# Designing a nanobody against a bacterial 4-fold beta flower protein

Target, the 4-fold beta flower protein: MAQWLYNSSGQPVAFVSGGDKVFSHSGQFIGRLDKDEVWHGAYKGEVVQGDLFLYKNGKGSTMRGTPGTPGTPGIPGRPGTRGARGLPFGYSDVDLD

Starting nanobody, numbered sequentially along the chain: QVQLVESGGGLVQAGGSLRLSCAASGFTISRNTMYWYRQAPGKEREWVAAISSPLVPPRYADSVKGRFTISRDNAKNTVYLQMNSLKPEDTAVYYCNVIRYSISRGLKNYWGQGTQVTVSA

Structure prediction before any mutation:
Amino acid sequence: MAQWLYNSSGQPVAFVSGGDKVFSHSGQFIGRLDKDEVWHGAYKGEVVQGDLFLYKNGKGSTMRGTPGTPGTPGIPGRPGTRGARGLPFGYSDVDLD
Amino acid sequence: QVQLVESGGGLVQAGGSLRLSCAASGFTISRNTMYWYRQAPGKEREWVAAISSPLVPPRYADSVKGRFTISRDNAKNTVYLQMNSLKPEDTAVYYCNVIRYSISRGLKNYWGQGTQVTVSA
């Protein structure tokens, strides 16, 4: 079952597929979850408060081996924007370009 | 492209007030934490204040709490630092700062050119 991740403004920006793979709302692979952190070679961000997708500033100088990129899954229906939760200090929203 | 332009610095007597502005372009300040830093001659750059989304209270360095107020005008994409009860110790170049992250570009740290504040005894 896909889980949607949100930015600090409450917009749905990414989803989790297969419990561990994170894709942008348009299906671009972002990385794999290791606990709450998302990695694809480099740290890509983390899940905060259960479903916020944020980047912890100062975190990510460490590199990991880069596994192969998975195929794009069927994109689940995108939920509507939720209420904003605010951007905690020390974090940045993940801009998906 | 991201740009930050500070203004409003100047010479002021101790006890006086100044209001600094930071005009931002190339991104929307309402979706970012905006920072003020300062650097006095011969010292390291130090954090002064931060403002995030409206739901998160602003934060201040202990040395400026109660005297400085950070605010913003999202329609003008501008951050302000109201500085009251100024002391000679507040003399510094003041910088506006934002940290942004994107998947394709990574973490980018943006600074303005700074505005000089000089507080005379």

All structures and binding outcomes here are computer predictions, not measurements.

## Tyr35 to Asn, Leu55 to Thr, Arg59 to Gly

True or false: this mutant is predicted to bind less tightly than the parent sequence, the best design so far?

True, by a wide margin, and it has no reliable pose. In the parent's CDR2, Leu55 rests against target Arg85 and Arg59 against target Phe89, while CDR1's Tyr35 only grazes the target. Shortening all three may remove needed packing.

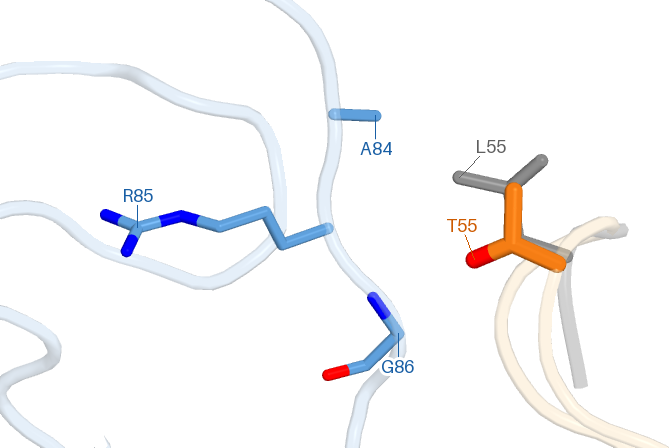
Leu55 to Thr beside target Arg85, with old side chains gray, new ones orange and target residues blue. In every panel, a dashed line is a polar contact in that particular model; the description keeps to bonds found in a majority of the models.

## Ser52 to Lys, Tyr101 to Glu, Leu107 to Trp

How would you describe the predicted impact on binding?

Strongly negative, most likely, with no dependable pose. Binder Ser52 normally hydrogen-bonds to the backbone of target Leu87. In CDR3, Tyr101 lies against target Lys44, Tyr55 and Val94, and Leu107 against Tyr55. Glutamate probably cannot replace the ring's broad surface, though either enlarged side chain could also interfere.

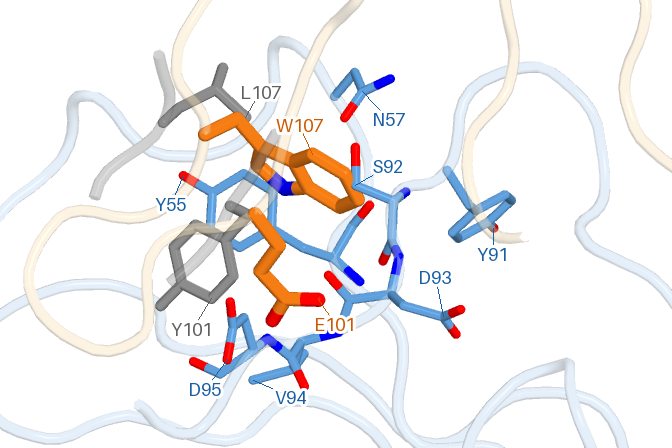
Leu107 to Trp and Tyr101 to Glu, overlaid on the parent's pose near target Tyr55 and Val94.

## Pro54 to Gly, Ile99 to Pro, Leu107 to Gly

How does this mutant compare with the parent sequence in predicted affinity?

It falls far short, and its placement is uncertain. Binder Pro54 has no stable contact to lose, but Gly107 gives up the side chain that meets target Tyr55. Proline at 99 also removes a backbone hydrogen-bond donor and might distort CDR3.

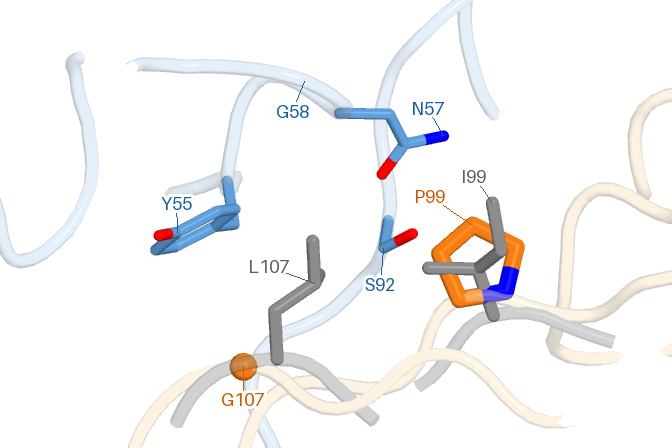
Ile99 to Pro and Leu107 to Gly near target Tyr55, Asn57 and Ser92.

## Ser52 to Pro, Ser53 to Ile, Leu107 to Ile

Are these replacements predicted to be beneficial, detrimental or neutral?

Highly detrimental, leaving no credible pose. Both CDR2 serines hydrogen-bond to the backbone of target Leu87, which proline and isoleucine side chains cannot do. That loss plausibly outweighs reshaping the binder's Leu107.

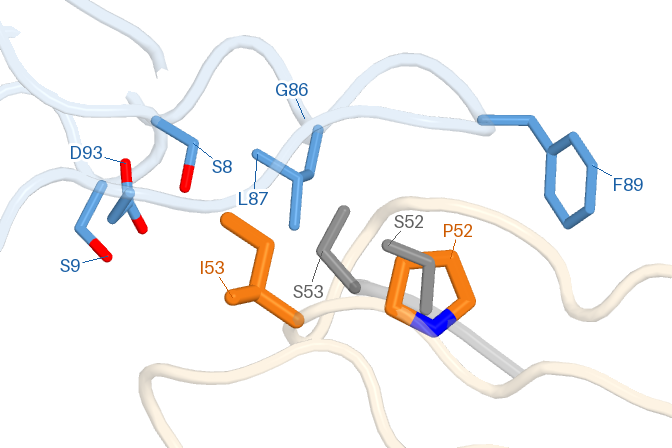
Ser53 to Ile and Ser52 to Pro near target Gly86, Leu87 and Phe89.

## Arg31 to Gln, Ala50 to Phe, Ser104 to His

Is the nanobody expected to bind better with these replacements?

No, much worse, and the model cannot place it confidently. Binder Arg31 and Ser104 only skim the target, whereas Ala50 sits against target Phe89. A second ring there may simply lack room.

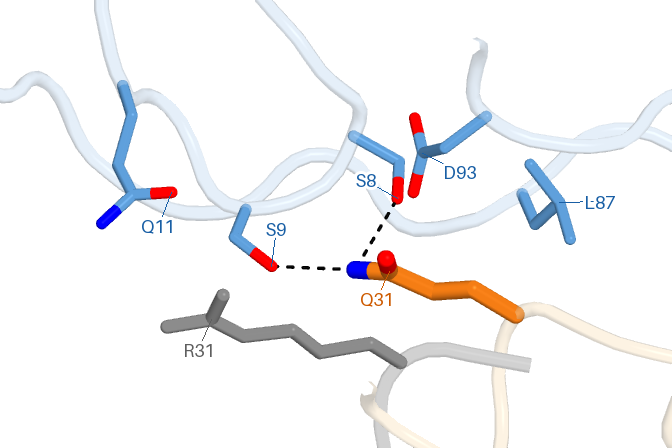
Arg31 to Gln near target Ser9, Leu87 and Asp93.

## Ile99 to Leu

Is it true that this replacement would impair predicted recognition?

Not true; recognition improves in the model, and the mutant becomes the parent sequence. Ile99 in CDR3 only brushes target Asn57 and Ser92, but Leu99 packs against Asn57. Leucine branches farther from the backbone, which probably fits this loop better at the same size.

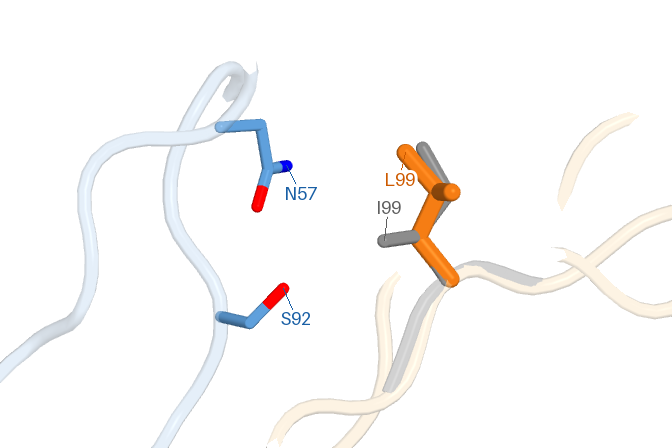
Ile99 to Leu beside target Asn57 and Ser92.

## Pro57 to Gly, Arg59 to Asn, Leu99 to Phe

True or false: this mutant is predicted to bind less tightly than the parent sequence?

True, far less, with no trustworthy pose. Phenylalanine may be too bulky where binder Leu99 meets target Asn57. The other replacements could loosen CDR2 and shorten its reach to target Phe89.

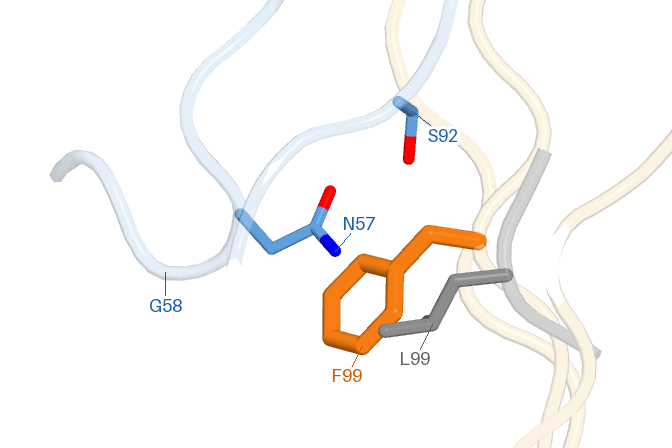
Leu99 to Phe near target Asn57, Gly58 and Ser92.

## Arg31 to Lys, Tyr101 to Asn, Leu107 to Glu

What impact are these replacements predicted to have?

A large negative one, most likely. Binder Lys31 still touches target Asp93 but loses arginine's salt bridge. Asn101 no longer packs against target Lys44 or Val94, and binder Thr33 leaves Phe89. New hydrogen bonds, including one from Glu107 to target Tyr55, apparently do not compensate.

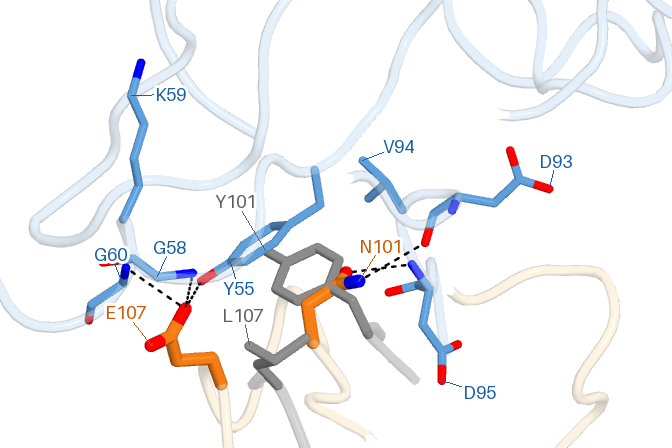
Tyr101 to Asn and Leu107 to Glu near target Tyr55, Gly58 and Asp95.

## Ser53 to Gly, Arg59 to Ile, Ile103 to Met

How does the computed affinity compare with that of the parent sequence?

It falls well short. Binder Gly53 loses touch with target Gly86, yet Ile59 still meets Phe89, and Met103 extends its packing to target Ile30 and Phe53. The contacts do not readily explain so large a drop.

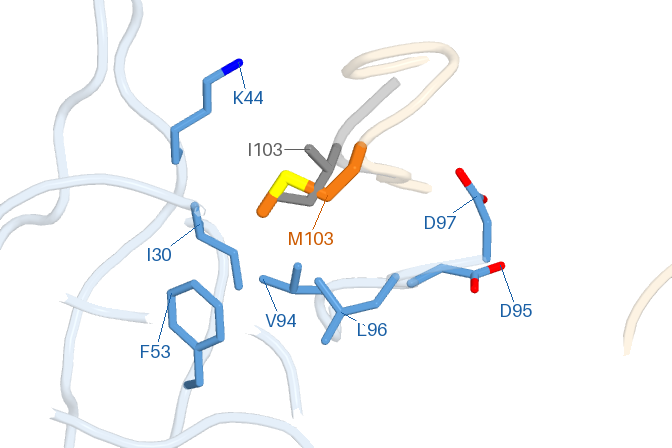
Ile103 to Met among target Ile30, Lys44, Phe53, Val94 and Leu96.

## Val56 to Met, Pro58 to Phe, Leu107 to Thr

Which label fits the prediction: beneficial, detrimental or neutral?

Detrimental, heavily so. Both new CDR2 residues lose contact with target Phe89, and binder Thr107 keeps Tyr55 but not Asn57. Despite some new CDR3 contacts, Ile103 loses its backbone bond to target Asp95, suggesting that the whole grip shifts.

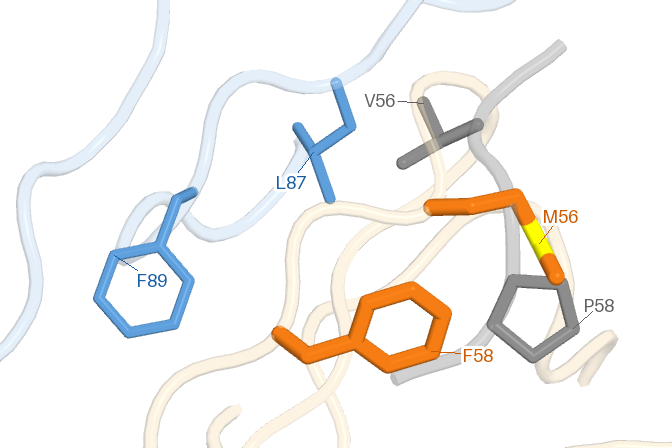
Val56 to Met and Pro58 to Phe near target Leu87 and Phe89.

## Arg31 to Pro, Asn32 to Leu, Leu107 to Phe

Does this mutant bind better in the model?

No, far worse, without a convincing pose. Proline cannot form binder Arg31's salt bridge to target Asp93 and may bend CDR1. Leucine in place of the lightly engaged Asn32, or a ring at 107 beside target Tyr55, could also contribute.

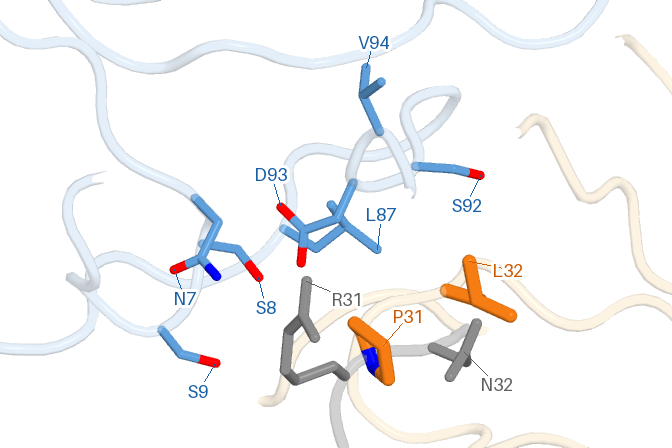
Arg31 to Pro and Asn32 to Leu near target Leu87 and Asp93.

## Ala50 to Trp, Leu99 to Arg, Ile103 to Asp

Would these replacements impair predicted recognition?

Yes, severely, and no reliable pose emerges. Asp103 puts a charge where the binder's isoleucine meets hydrophobic target Val94 and Leu96. Trp50 and Arg99 may also crowd target Phe89 and Asn57, respectively.

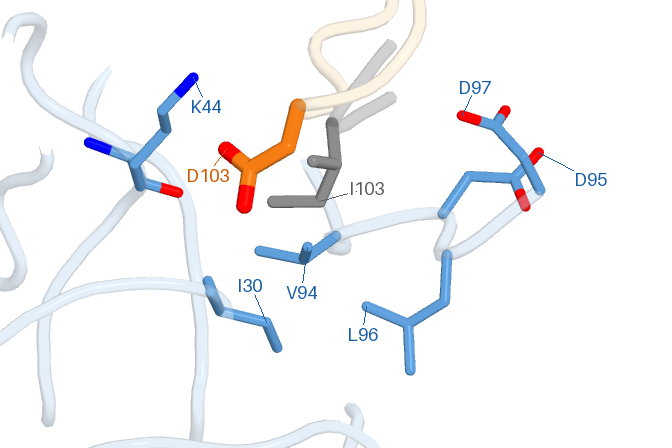
Ile103 to Asp, overlaid on the parent's pose near target Lys44, Val94 and Leu96.

## Arg59 to Asn, Leu99 to Tyr, Ser102 to Asp

True or false: this mutant is expected to bind less tightly than the parent sequence?

True, much less, and its pose is unresolved. Binder Ser102 lies against target Asp95 and hydrogen-bonds to Asp97, so an aspartate there is probably repelled. Asn59 and an aromatic residue at 99 also recur together, so blame cannot be separated.

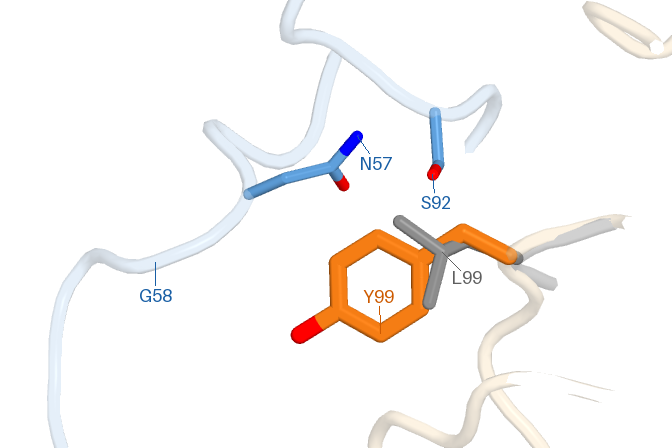
Leu99 to Tyr, overlaid on the parent's pose near target Asn57 and Ser92.

## Pro54 to Gly, Ile103 to Leu, Leu107 to Glu

How would you describe the computed effect on binding?

Positive, most likely, and this mutant becomes the parent sequence. Binder Leu103 keeps isoleucine's contacts, reaches target Ile30 and adds a backbone hydrogen bond to Asp97. Glu107 trades packing against target Asn57 for hydrogen bonds to Tyr55 and the Gly58 backbone, while Gly54 just grazes Gly86. Both Gly54 and Glu107 appeared in poorly scoring mutants, so those setbacks may reflect their companions.

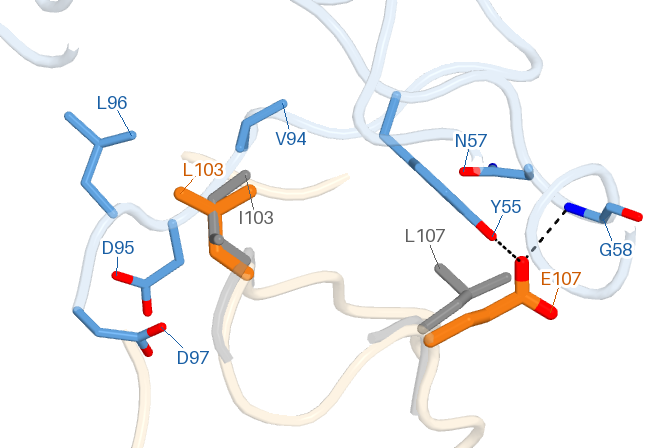
Ile103 to Leu and Leu107 to Glu near target Tyr55, Gly58, Leu96 and Asp97.

## Gly54 to His, Pro58 to Ala, Leu103 to Phe

How does this mutant's predicted affinity compare with the parent's?

It falls far short. Binder Phe103 keeps leucine's partners and Ala58 still skims target Phe89, but His54 has no lasting contact and Tyr101 loses its bond to the target's Lys44 backbone. The larger ring may nudge CDR3, although these small changes leave the drop largely unexplained.

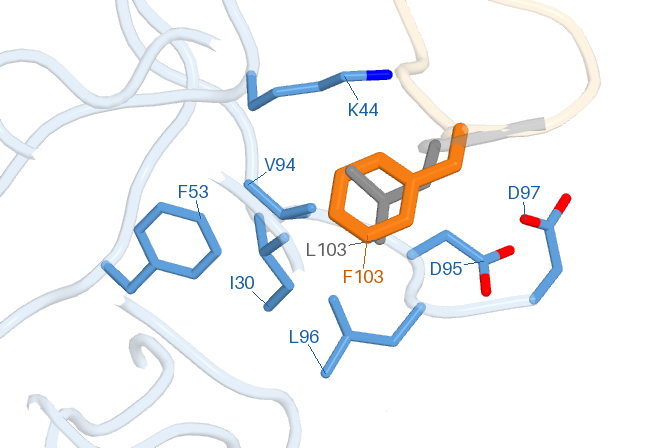
Leu103 to Phe among target Ile30, Lys44, Val94 and Leu96.

## Ile29 to Val, Thr33 to Asn, Val56 to Glu

Is this combination predicted to be beneficial, detrimental or neutral?

Beneficial, and it becomes the parent sequence. In CDR1, Asn33 swaps threonine's contact with target Phe89 for packing against Leu87 and a hydrogen bond to the Pro88 backbone. Binder Glu56 leaves Gly86 but stays against Phe89 and bonds to its backbone; Val29 remains unengaged. Polar side chains seem to suit this loop's accessible backbone, though no replacement earns the credit alone.

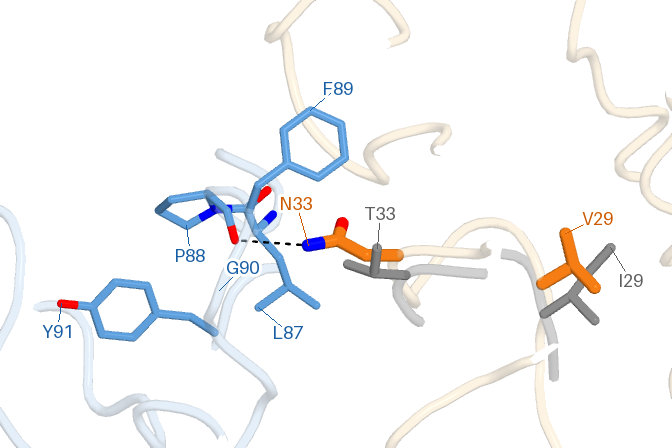
Thr33 to Asn and Ile29 to Val, with target Leu87, Pro88 and Phe89.

## Glu107 to Leu

Is the nanobody predicted to bind better with leucine restored?

No, about the same, so Glu107 stays. Leucine gives up the hydrogen bonds to target Tyr55 and Gly58 but regains packing against Asn57, while binder Leu99 loses a backbone bond to Ser92. The trade appears even, hinting that the earlier gain owed more to Leu103 or Gly54.

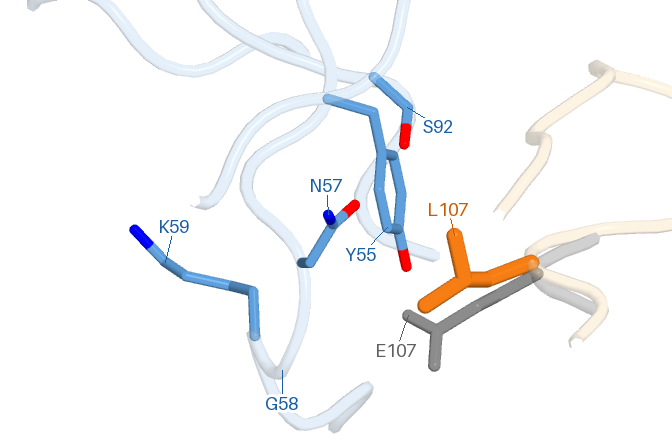
Glu107 to Leu beside target Tyr55, Asn57 and Gly58.

## Asn33 to Ser

Is it true that this replacement would impair predicted recognition?

True; modelled recognition declines, so Asn33 stays. Binder Ser33 only brushes target Leu87 and Phe89 and loses the bond to the Pro88 backbone. Asparagine's longer reach probably matters here.

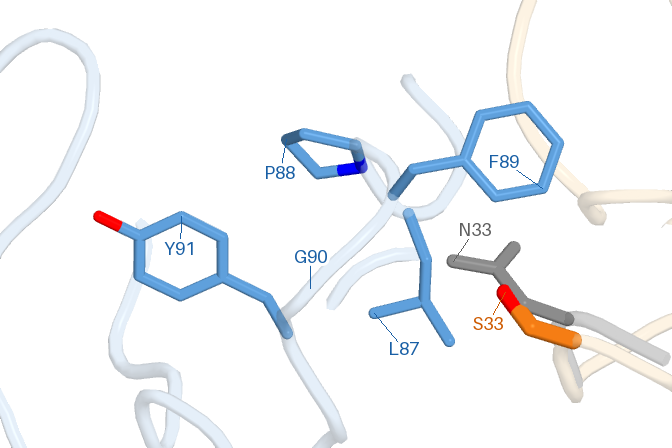
Asn33 to Ser near target Leu87, Pro88 and Phe89.

## The resulting design

The best design carries Ile29 to Val, Thr33 to Asn, Pro54 to Gly, Val56 to Glu, Ile99 to Leu, Ile103 to Leu and Leu107 to Glu. It has a confidently modelled interface and is predicted to bind far better than the starting nanobody.

Its sequence: QVQLVESGGGLVQAGGSLRLSCAASGFTVSRNNMYWYRQAPGKEREWVAAISSGLEPPRYADSVKGRFTISRDNAKNTVYLQMNSLKPEDTAVYYCNVLRYSLSRGEKNYWGQGTQVTVSA

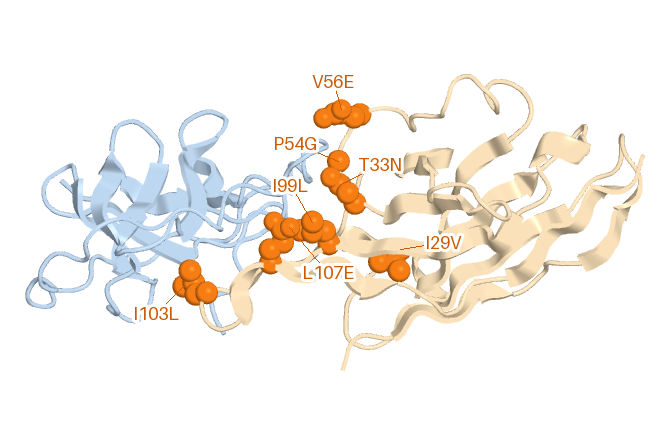
The whole final complex, target pale blue and binder pale orange, with side chains that differ from the start as orange spheres.

## What does this target want from a binder?

At the target's Leu87–Phe89 loop, the predictions favor hydrogen bonds to the backbone, supplied by binder Asn33, Ser52, Ser53 and Glu56, with small Ala50 and long Arg59 against the Phe89 ring.

In CDR3, they favor leucine at 99 against target Asn57, aromatic Tyr101 across Lys44, Tyr55 and Val94, and an aliphatic residue such as leucine at 103 among Ile30, Val94 and Leu96. The target's acidic Asp95 and Asp97 are met by arginines at 100 and 105, serines at 102 and 104, and the CDR3 backbone. Position 107 accepts either glutamate or leucine beside target Tyr55.

The clearest thing to avoid is shortening Asn33 to serine. Rings at 50 or 99, acids at 101 to 103, and replacements of the CDR2 serines also accompany large predicted losses, but only in combinations, so each is a caution rather than a rule.